The target is a putative pre-16S rRNA nuclease from Gammaproteobacteria.

Target sequence: MATLLGFDFGTKKIGVAVGQTVSGTATPLMTIRYRGHKPDWARIEALVGEWQPEAAVVGLPFRMDDTEEDWTDRIRRFARQLQGRFGLAVHLVDERLTTLAAERHYAEQGQAGLRALQRQPDLVDAYAAKLILETWLNEH

Starting minibinder sequence: GGGGDEDSPDVREARRLMADPELMRRLRNNPRFRRHIAPAAQFAEIAGMSEEELAAQQMNLMITFLQQLARQ

Co-folded model of the target and the binder:
């Protein structure tokens, strides 16, 4: 029975969720802002200390057009930094399926879901992190 | 009779923790649990999550904190 953290590594902010292997589910937690061009590692350290995860899961955004390899390299660097700084095992998940699932979830909410996202946009990234983490939990 | 998916040692342990009235009392009074459970419920309400999805998120948080409390 293990606790995991999930990360949606975005261009402007990082979504975070916490999950449990026994339930196969995750809960959206928060969004972490960058400090300049770098993740806010002090906040990530505090999260790792609070939740004591056994592993982390990071979404790897994959497009049909593979011209954005620099972004993939940044995500892989973030994963290496999680491992190097905290000793966490890090799993990468193909975000194409989780992005589609997140979009479908909000579309199924209709106008109410759209208004909620407009009022609290940070929740979108945290919800995406939940879906990323649940994708890994459901496969393992 | 139990199902096959309810026979795992991890499922049995989670069920044992949730059935412990002393741990459940400590959970309900835990400041960290209380700080996370209300925002998660507010998120679910705002996002229009199903009753089932909200319950799954709450169970996830409960199990996570119960495991931490049991280790103390």
């Amino acid at each position: 029975m293990a606790t995991l953290l999930g990360f949606d590594f975005g261009t402007k902010k990082i979504g975070v969720a916490v999950g449990q292997t026994v339930s196969g589910t995750a809960t959206p937690l928060m969004t972490i802002r960058y400090r300049g061009h770098k993740p806010d590692w002090a906040r990530i350290e505090a999260l790792v200390g609070e939740w004591q995860p056994e592993a982390a899961v990071v979404g790897l955004p994959f497009r049909m057009d593979d011209t954005e390899e620099d972004w993939t390299d940044r995500i892989r660097r973030f994963a290496r930094q999680l491992q190097g700084r905290f000793g966490l095992a890090v799993h990468l998940v193909d975000e194409r399926l989780t992005t589609l699932a997140a979009e479908r979830h909000y579309a199924e909410q209709g106008q109410a879901g759209l208004r909620a996202l407009q009022r609290q946009p940070d929740l979108v990234d945290a919800y995406a992190a939940k879906l990323i983490l649940e994708t890994w939990l459901n496969e393992h | 009779g139990g199902g096959g998916d309810e026979d795992s040692p991890d499922v049995r342990e989670a069920r044992r923790l949730m059935a412990d009235p002393e741990l459940m009392r400590r959970l309900r009074n835990n400041p960290r649990f209380r700080r996370h459970i209300a925002p998660a419920a507010q998120f679910a309400e705002i996002a229009g999550m199903s009753e089932e999805e909200l319950a799954a998120q709450q169970m996830n948080l409960m199990i996570t904190f119960l495991q931490q409390l049991a280790r103390q």

All structures and binding outcomes here are computed predictions, and none has been measured.

What does F65L+Q67I, in the binder's helix 4, do to the starting design? The variant scores about level with it, so the start remains the working design. Binder L65 rests against target W51 as the phenylalanine did. Binder I67 stays against target M1 but gives up the glutamine's hydrogen bond to its backbone. Neither the ring nor that bond appears essential here.

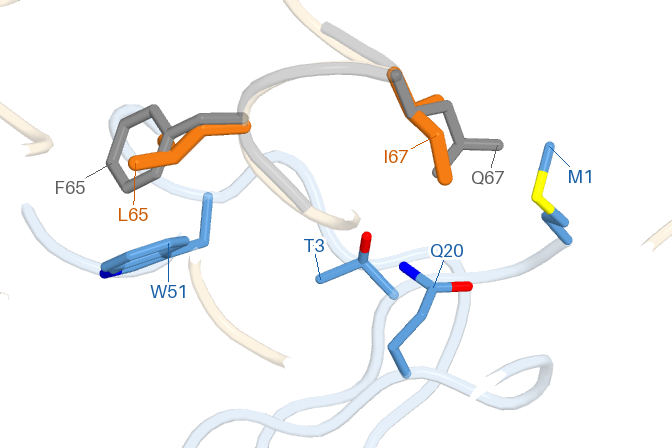
F65L+Q67I, with old side chains in gray, new ones in orange, and target M1, T3, Q20 and W51 in blue. Dashes in these pictures mark polar contacts in a single prediction; the text counts only contacts that most of the models share.

How does D10T, in helix 1, fare? It is expected to reduce affinity and is dropped. The aspartate hydrogen-bonds to the backbone of target M1 and lies against M1 and V22. Threonine keeps both neighbors but loses the bond, while binder A14 loses touch with target V22, and binder I63 with target M1. The carboxylate may help secure this end of the interface.

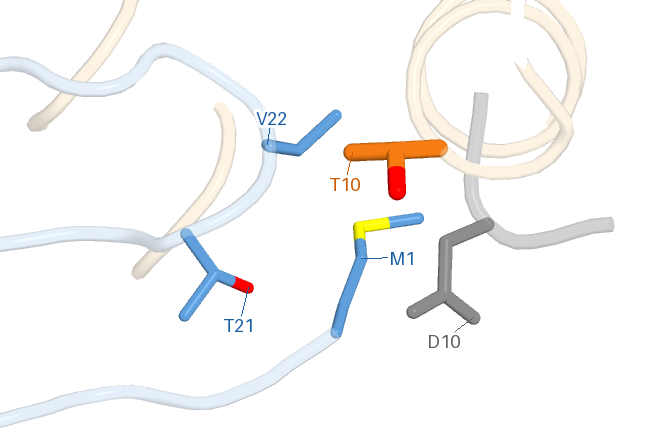
D10T beside target M1, T21 and V22.

What follows from L61Q, in helix 4? The variant scores far below the working design and is discarded. The leucine sits against target T27 and W51, whereas with glutamine the binder cannot be placed reliably on the target. There are no new contacts to read, but a polar amide is probably a poor substitute for hydrocarbon beside the tryptophan ring.

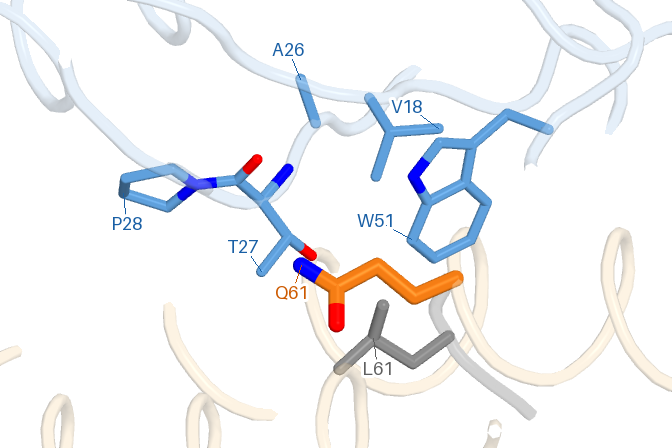
L61Q laid onto the earlier design's pose, near target V18, T27 and W51.

What if that swap comes with others in helices 3 and 4, as R32H+Q57N+L61Q? This is also expected to reduce affinity sharply and is not kept. In the working design, binder R32 hydrogen-bonds to the backbone of target E50, and binder Q57 bonds through its own backbone to target T27. The variant has no dependable binding position. L61Q alone is enough to cause such a drop, so little can be learned about its companions.

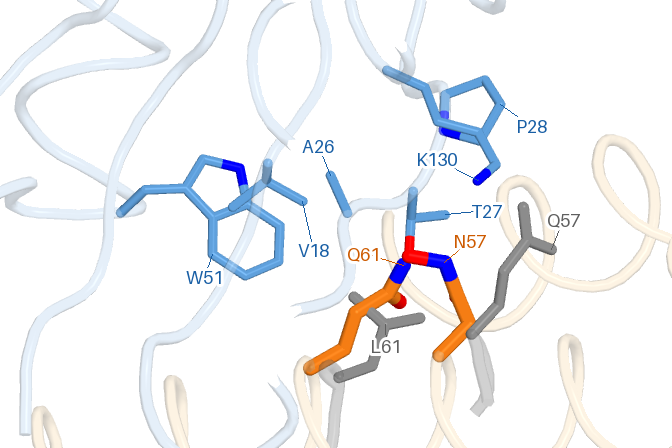
Q57N and L61Q with target T27, P28, W51 and K130.

What happens with I46V, in helix 3? Predicted affinity is essentially unchanged, and isoleucine stays. Shorter by a carbon, valine meets target Q120 instead of A116. Binder F43 also reaches target L117, and binder Q68 bonds to the backbone of target E50. These shifts bring no net benefit, suggesting that position 46 needs no exact fit.

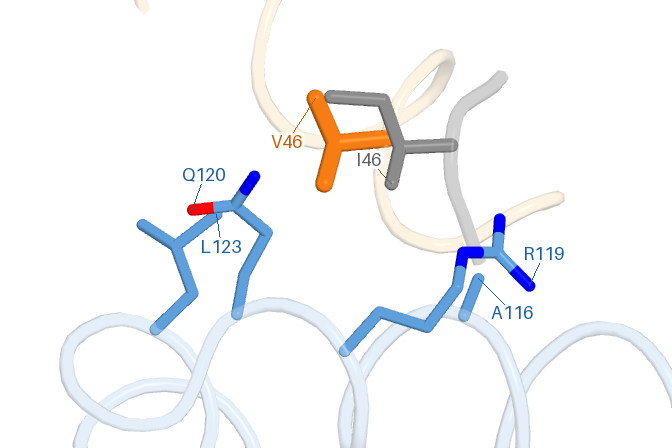
I46V among target A116, R119, Q120 and L123.

Where does D10V+Q67W, spanning helices 1 and 4, land? It scores far below the working design and is set aside. Both original side chains hydrogen-bond to the backbone of target M1, and the variant yields no trustworthy complex. A valine side chain cannot make such a bond, and tryptophan adds considerable bulk. Either could be responsible, as this pairing does not separate them.

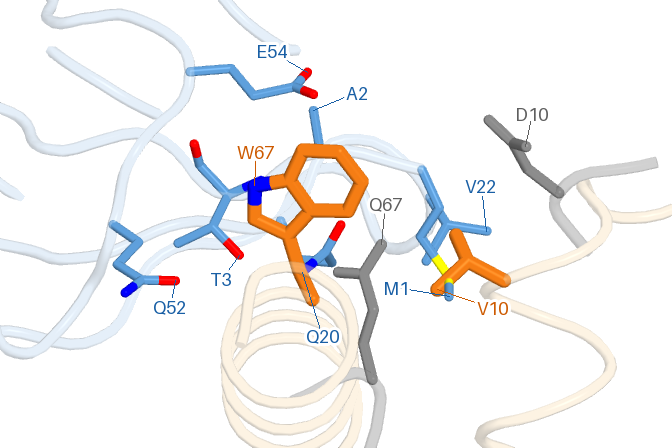
D10V+Q67W laid onto the earlier design's pose, near target M1, T3, Q20 and V22.

What comes of S8N+E53Q+Q57E, in the opening loop and helix 4? The combination is expected to enhance affinity and becomes the working design. Binder residue 8 has no lasting target contact before or after, and E53Q gives up a hydrogen bond to target Y127. Binder E57 preserves the glutamine's contacts with target T27 and adds a salt bridge to target K130. That charge pair is the likeliest source of the gain, although no variant isolates it.

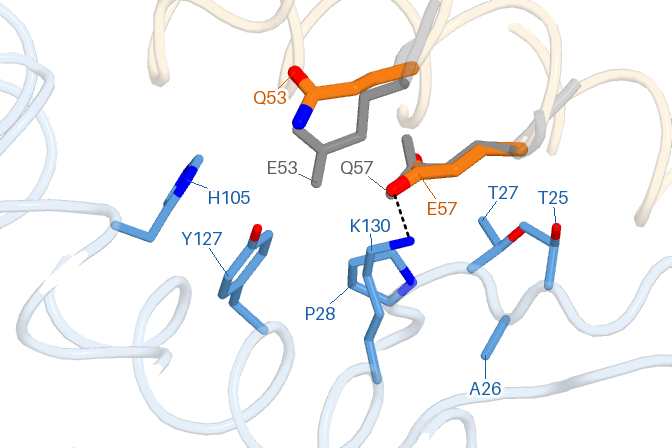
E53Q and Q57E with target T27, Y127 and K130.

What does D10V do alone, in helix 1 of this new design? It scores far below the working design, with no reliable placement on the target, so aspartate stays. Valine resembles threonine in shape but has no polar group. Neither matches the aspartate, which supports a role for its bond to the target M1 backbone. The earlier drop with D10V+Q67W therefore need not be blamed on tryptophan.

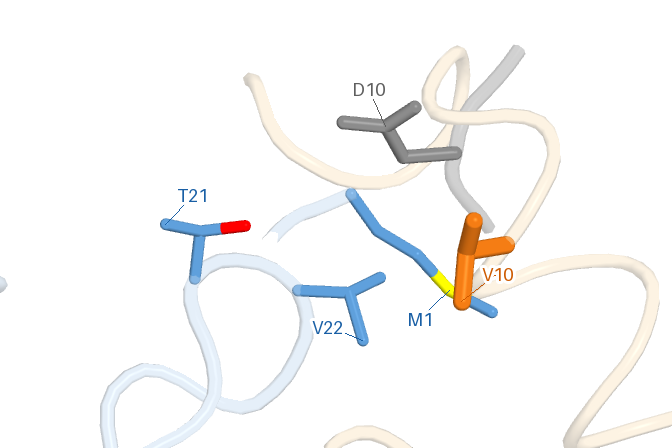
D10V laid onto the earlier design's pose, beside target M1, T21 and V22.

How does H36A+Q68L, in helices 3 and 4, compare? It is expected to reduce affinity and is left behind. Binder A36 still touches target W51 but loses the histidine's hydrogen bond to target E50. Binder L68 trades a bond to the target W51 backbone for packing against W51 and Q52. Nonpolar contact seems not to repay the lost bonds, though the cost cannot be assigned to either swap.

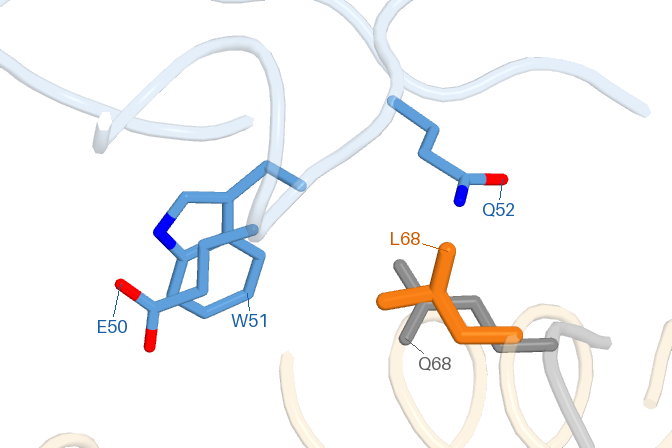
Q68L next to target E50, W51 and Q52.

What about L61F, in helix 4? It scores far below the working design, so leucine is retained. The leucine's contacts with target T27 and W51 give way to a complex too uncertain to interpret. Phenylalanine is nonpolar too, but its broad, rigid ring may not fit the same space. Taken with L61Q, this suggests that position 61 depends on shape as well as hydrophobicity.

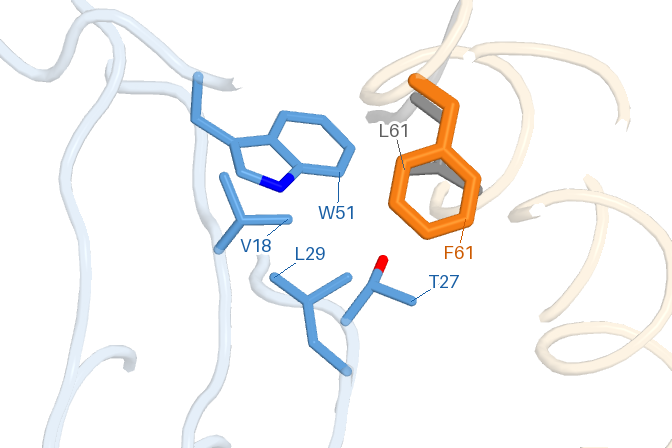
L61F with target V18, T27, L29 and W51.

And T64I, in helix 4? This variant scores above the working design and replaces it. Threonine contacts target T3 and W51 and hydrogen-bonds to target Q20. Isoleucine forfeits the bond but lies against all of these and reaches target V18 as well. As the only swap, it earns the credit, probably because a slightly larger aliphatic side chain better covers the patch between the target's strands and W51.

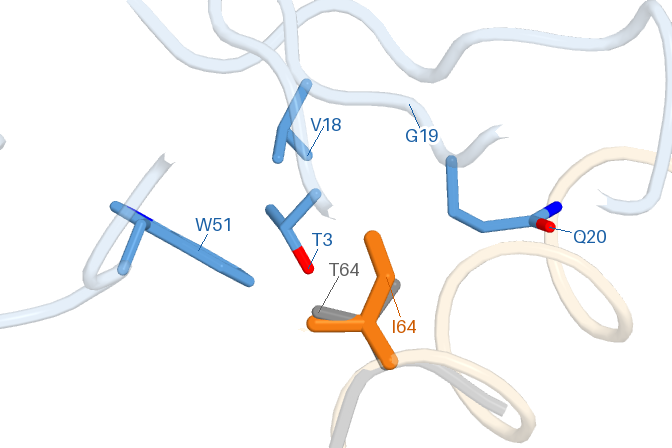
T64I with target T3, V18, G19, Q20 and W51.

What is the effect of G4L+P39F, in the opening loop and helix 3? The pair is expected to enhance affinity greatly, and both swaps are carried forward. Binder residue 4 makes no persistent target contact in either form. Neither does binder P39, but phenylalanine there reaches target L29 and L123. Binder F43 and A47 also gain target L117, and binder Q53 bonds to target Q109, while some other contacts lapse. Added hydrophobic packing may explain the gain, as may removing a proline from a helix, and a contribution from G4L cannot be excluded.

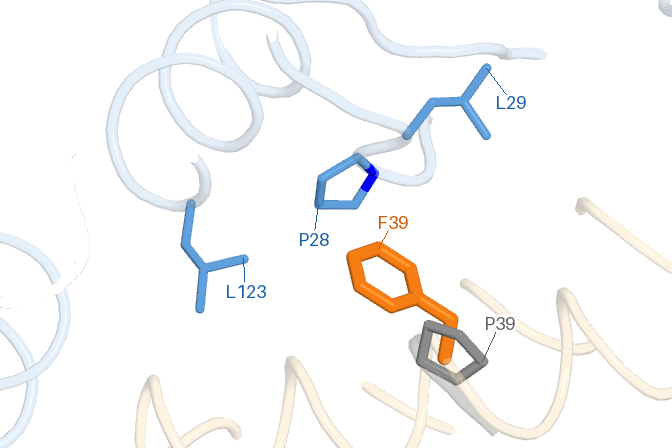
P39F beside target P28, L29 and L123.

How does I46G+Q67I+Q68M, in helices 3 and 4, turn out? It scores about the same, and the working design is unchanged. Binder I46 by now leans on target L123, which glycine only grazes. Binder I67 keeps target M1 as a neighbor but loses the glutamine's bonds to the M1 backbone and to target Q20. Binder M68 exchanges bonds to the backbone of target E50 and W51 for contact with W51. That so much can go at little net cost suggests these positions are secondary.

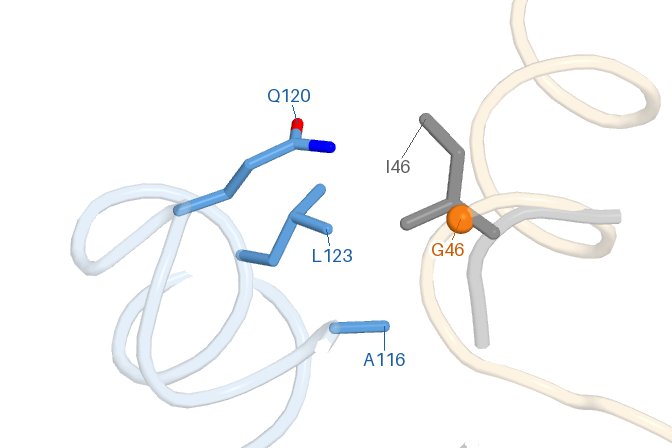
I46G near target A116, Q120 and L123.

What results from F39L+I46E+G48S, in helix 3 and the loop after it? Expected affinity hardly moves, and the swaps are not adopted. Binder L39 loses the ring's contacts with target L29 and L123. Binder E46 still meets target L123 and adds a hydrogen bond to target Q120, while residue 48 only brushes the target either way. New bonds, including one from binder D10 to target T21, may offset the missing ring. Alternatively, the earlier gain may owe more to losing the proline, or to G4L, than to the ring itself.

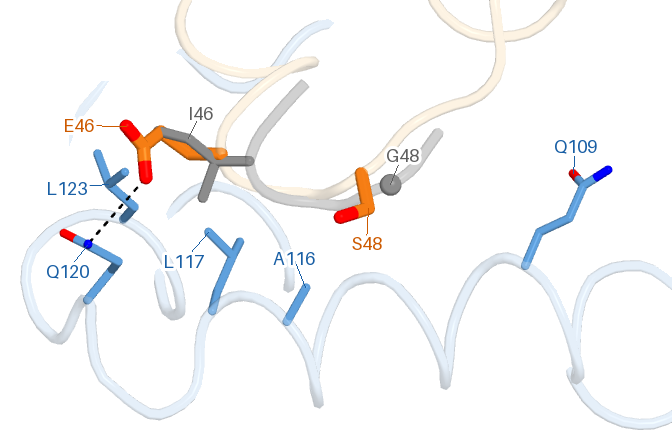
I46E and G48S with target Q109, A116, Q120 and L123.

Where does H36K+L61I+F65L, in helices 3 and 4, stand? It is expected to reduce affinity steeply and is rejected. Binder K36 turns the histidine's hydrogen bond to target E50 into a salt bridge and stays against target W51. Binder I61, however, keeps only target T27 and loses W51, and binder L65 scarcely reaches that tryptophan. Since F65L was tolerated earlier and the other swaps at position 61 were not, the differently branched isoleucine is the main suspect, although it is not tested alone.

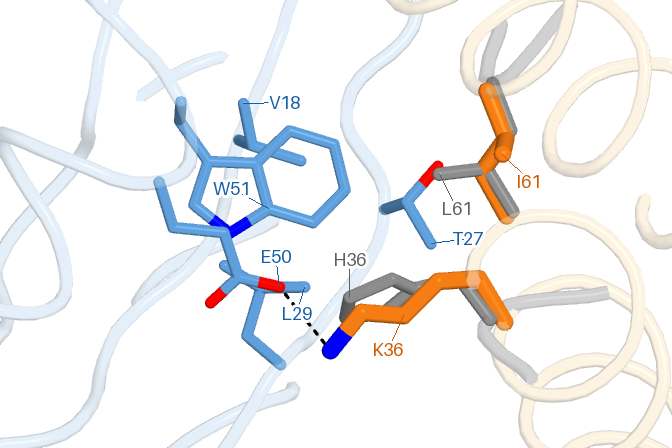
H36K and L61I with target T27, E50 and W51.

What does I64Y+Q68F, in helix 4, bring? The variant scores below the working design and is not kept. Binder Y64 holds on to target T3 and W51 and bonds to the backbone of target E50 and W51, but it gives up the isoleucine's contacts with target V18, G19 and Q20. Binder F68 loses the glutamine's bonds to that same backbone and finds no lasting partner. Tyrosine may be too long to settle against the strand, though either swap could carry the cost.

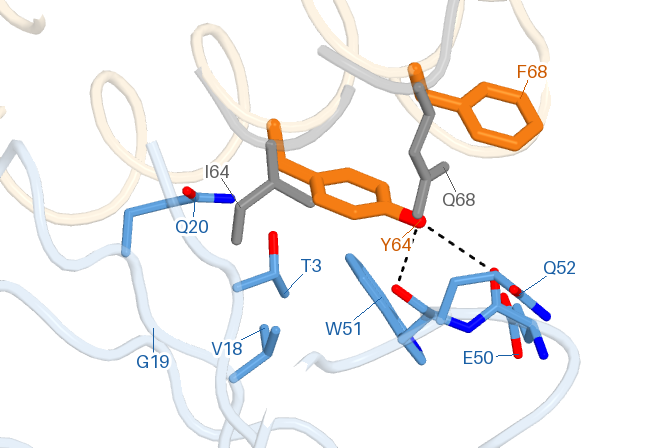
I64Y+Q68F among target T3, V18, Q20, E50 and W51.

How does E13F+F43M+S50T, in helix 1, helix 3 and the following loop, perform? It scores on a par with the working design, which stays in place. Binder F13 touches target M1 as the glutamate did, and residue 50 remains at the fringe, near target Q109. Binder M43 meets the same target residues as the phenylalanine: P28, L117, L123 and Y127. This largely nonpolar patch seems to accept a flexible hydrophobic chain in place of a ring.

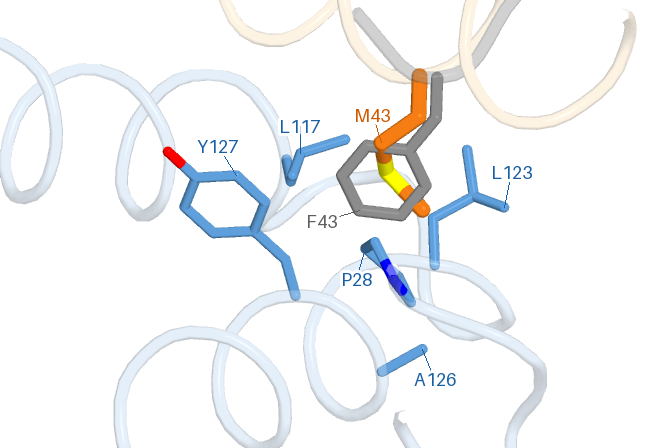
F43M with target P28, L117, L123 and Y127.

What does L17I, in helix 1, do? Predicted affinity stays about where it was, and leucine is kept. The leucine makes only glancing contact with target M1, and isoleucine makes none that persists. Nearby, binder A14 takes over from D10 against target V22. A conservative swap this far toward the edge of the interface probably has little to alter.

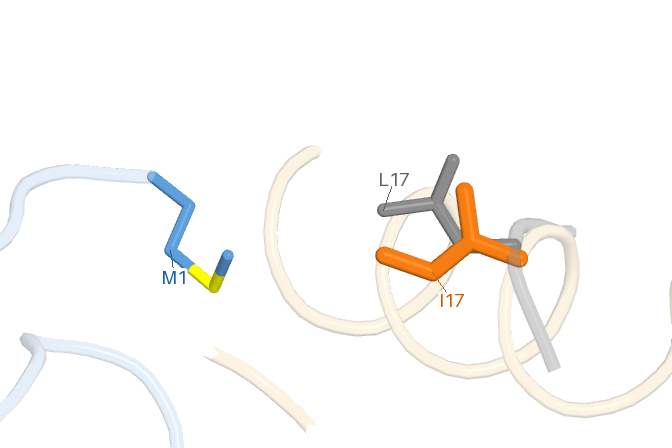
L17I near target M1.

The best design overall carries G4L+S8N+P39F+E53Q+Q57E+T64I. It scores far above the start, and its interface is predicted with confidence.

Final minibinder sequence: GGGLDEDNPDVREARRLMADPELMRRLRNNPRFRRHIAFAAQFAEIAGMSEEQLAAEQMNLMIIFLQQLARQ

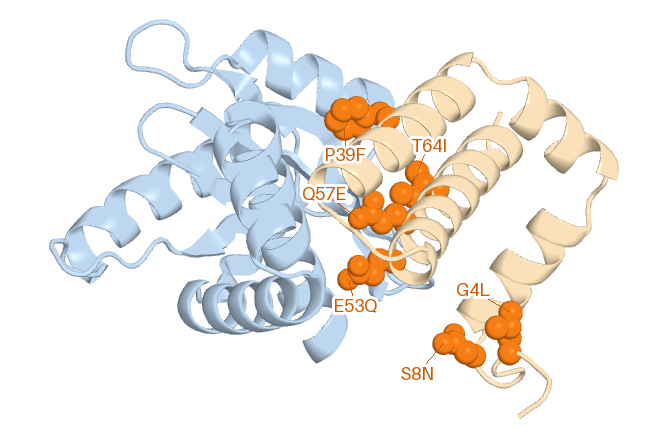
The whole final complex, with the target in pale blue, the binder in pale orange, and side chains that differ from the start as orange spheres.

Against this target, the predictions favor a binder whose helix 4 lays well-fitted aliphatic side chains against the target's strands and W51. Binder position 61 calls for leucine, against target T27 and W51, and position 64 does best with isoleucine, which also reaches target V18. Around that core, they favor aspartate at binder position 10, bonded to the target M1 backbone, and probably glutamate at 57, paired with target K130. Binder N60 hydrogen-bonds along the target's strands, though it is never varied, and binder H36 by target E50 seems worth keeping.

In helix 3, the predictions lean toward a sizeable nonpolar residue at position 43, either phenylalanine or methionine, and toward phenylalanine or leucine over proline at 39, though this evidence comes from combined swaps. Binder positions 13, 17, 46, 48 and 50 appear tolerant, and 67 and 68 accept at least isoleucine and methionine, respectively. What the predictions disfavor is a polar or aromatic residue at 61, threonine or valine at 10 and, less certainly, isoleucine at 61 or bulky rings at 64 and 68 together.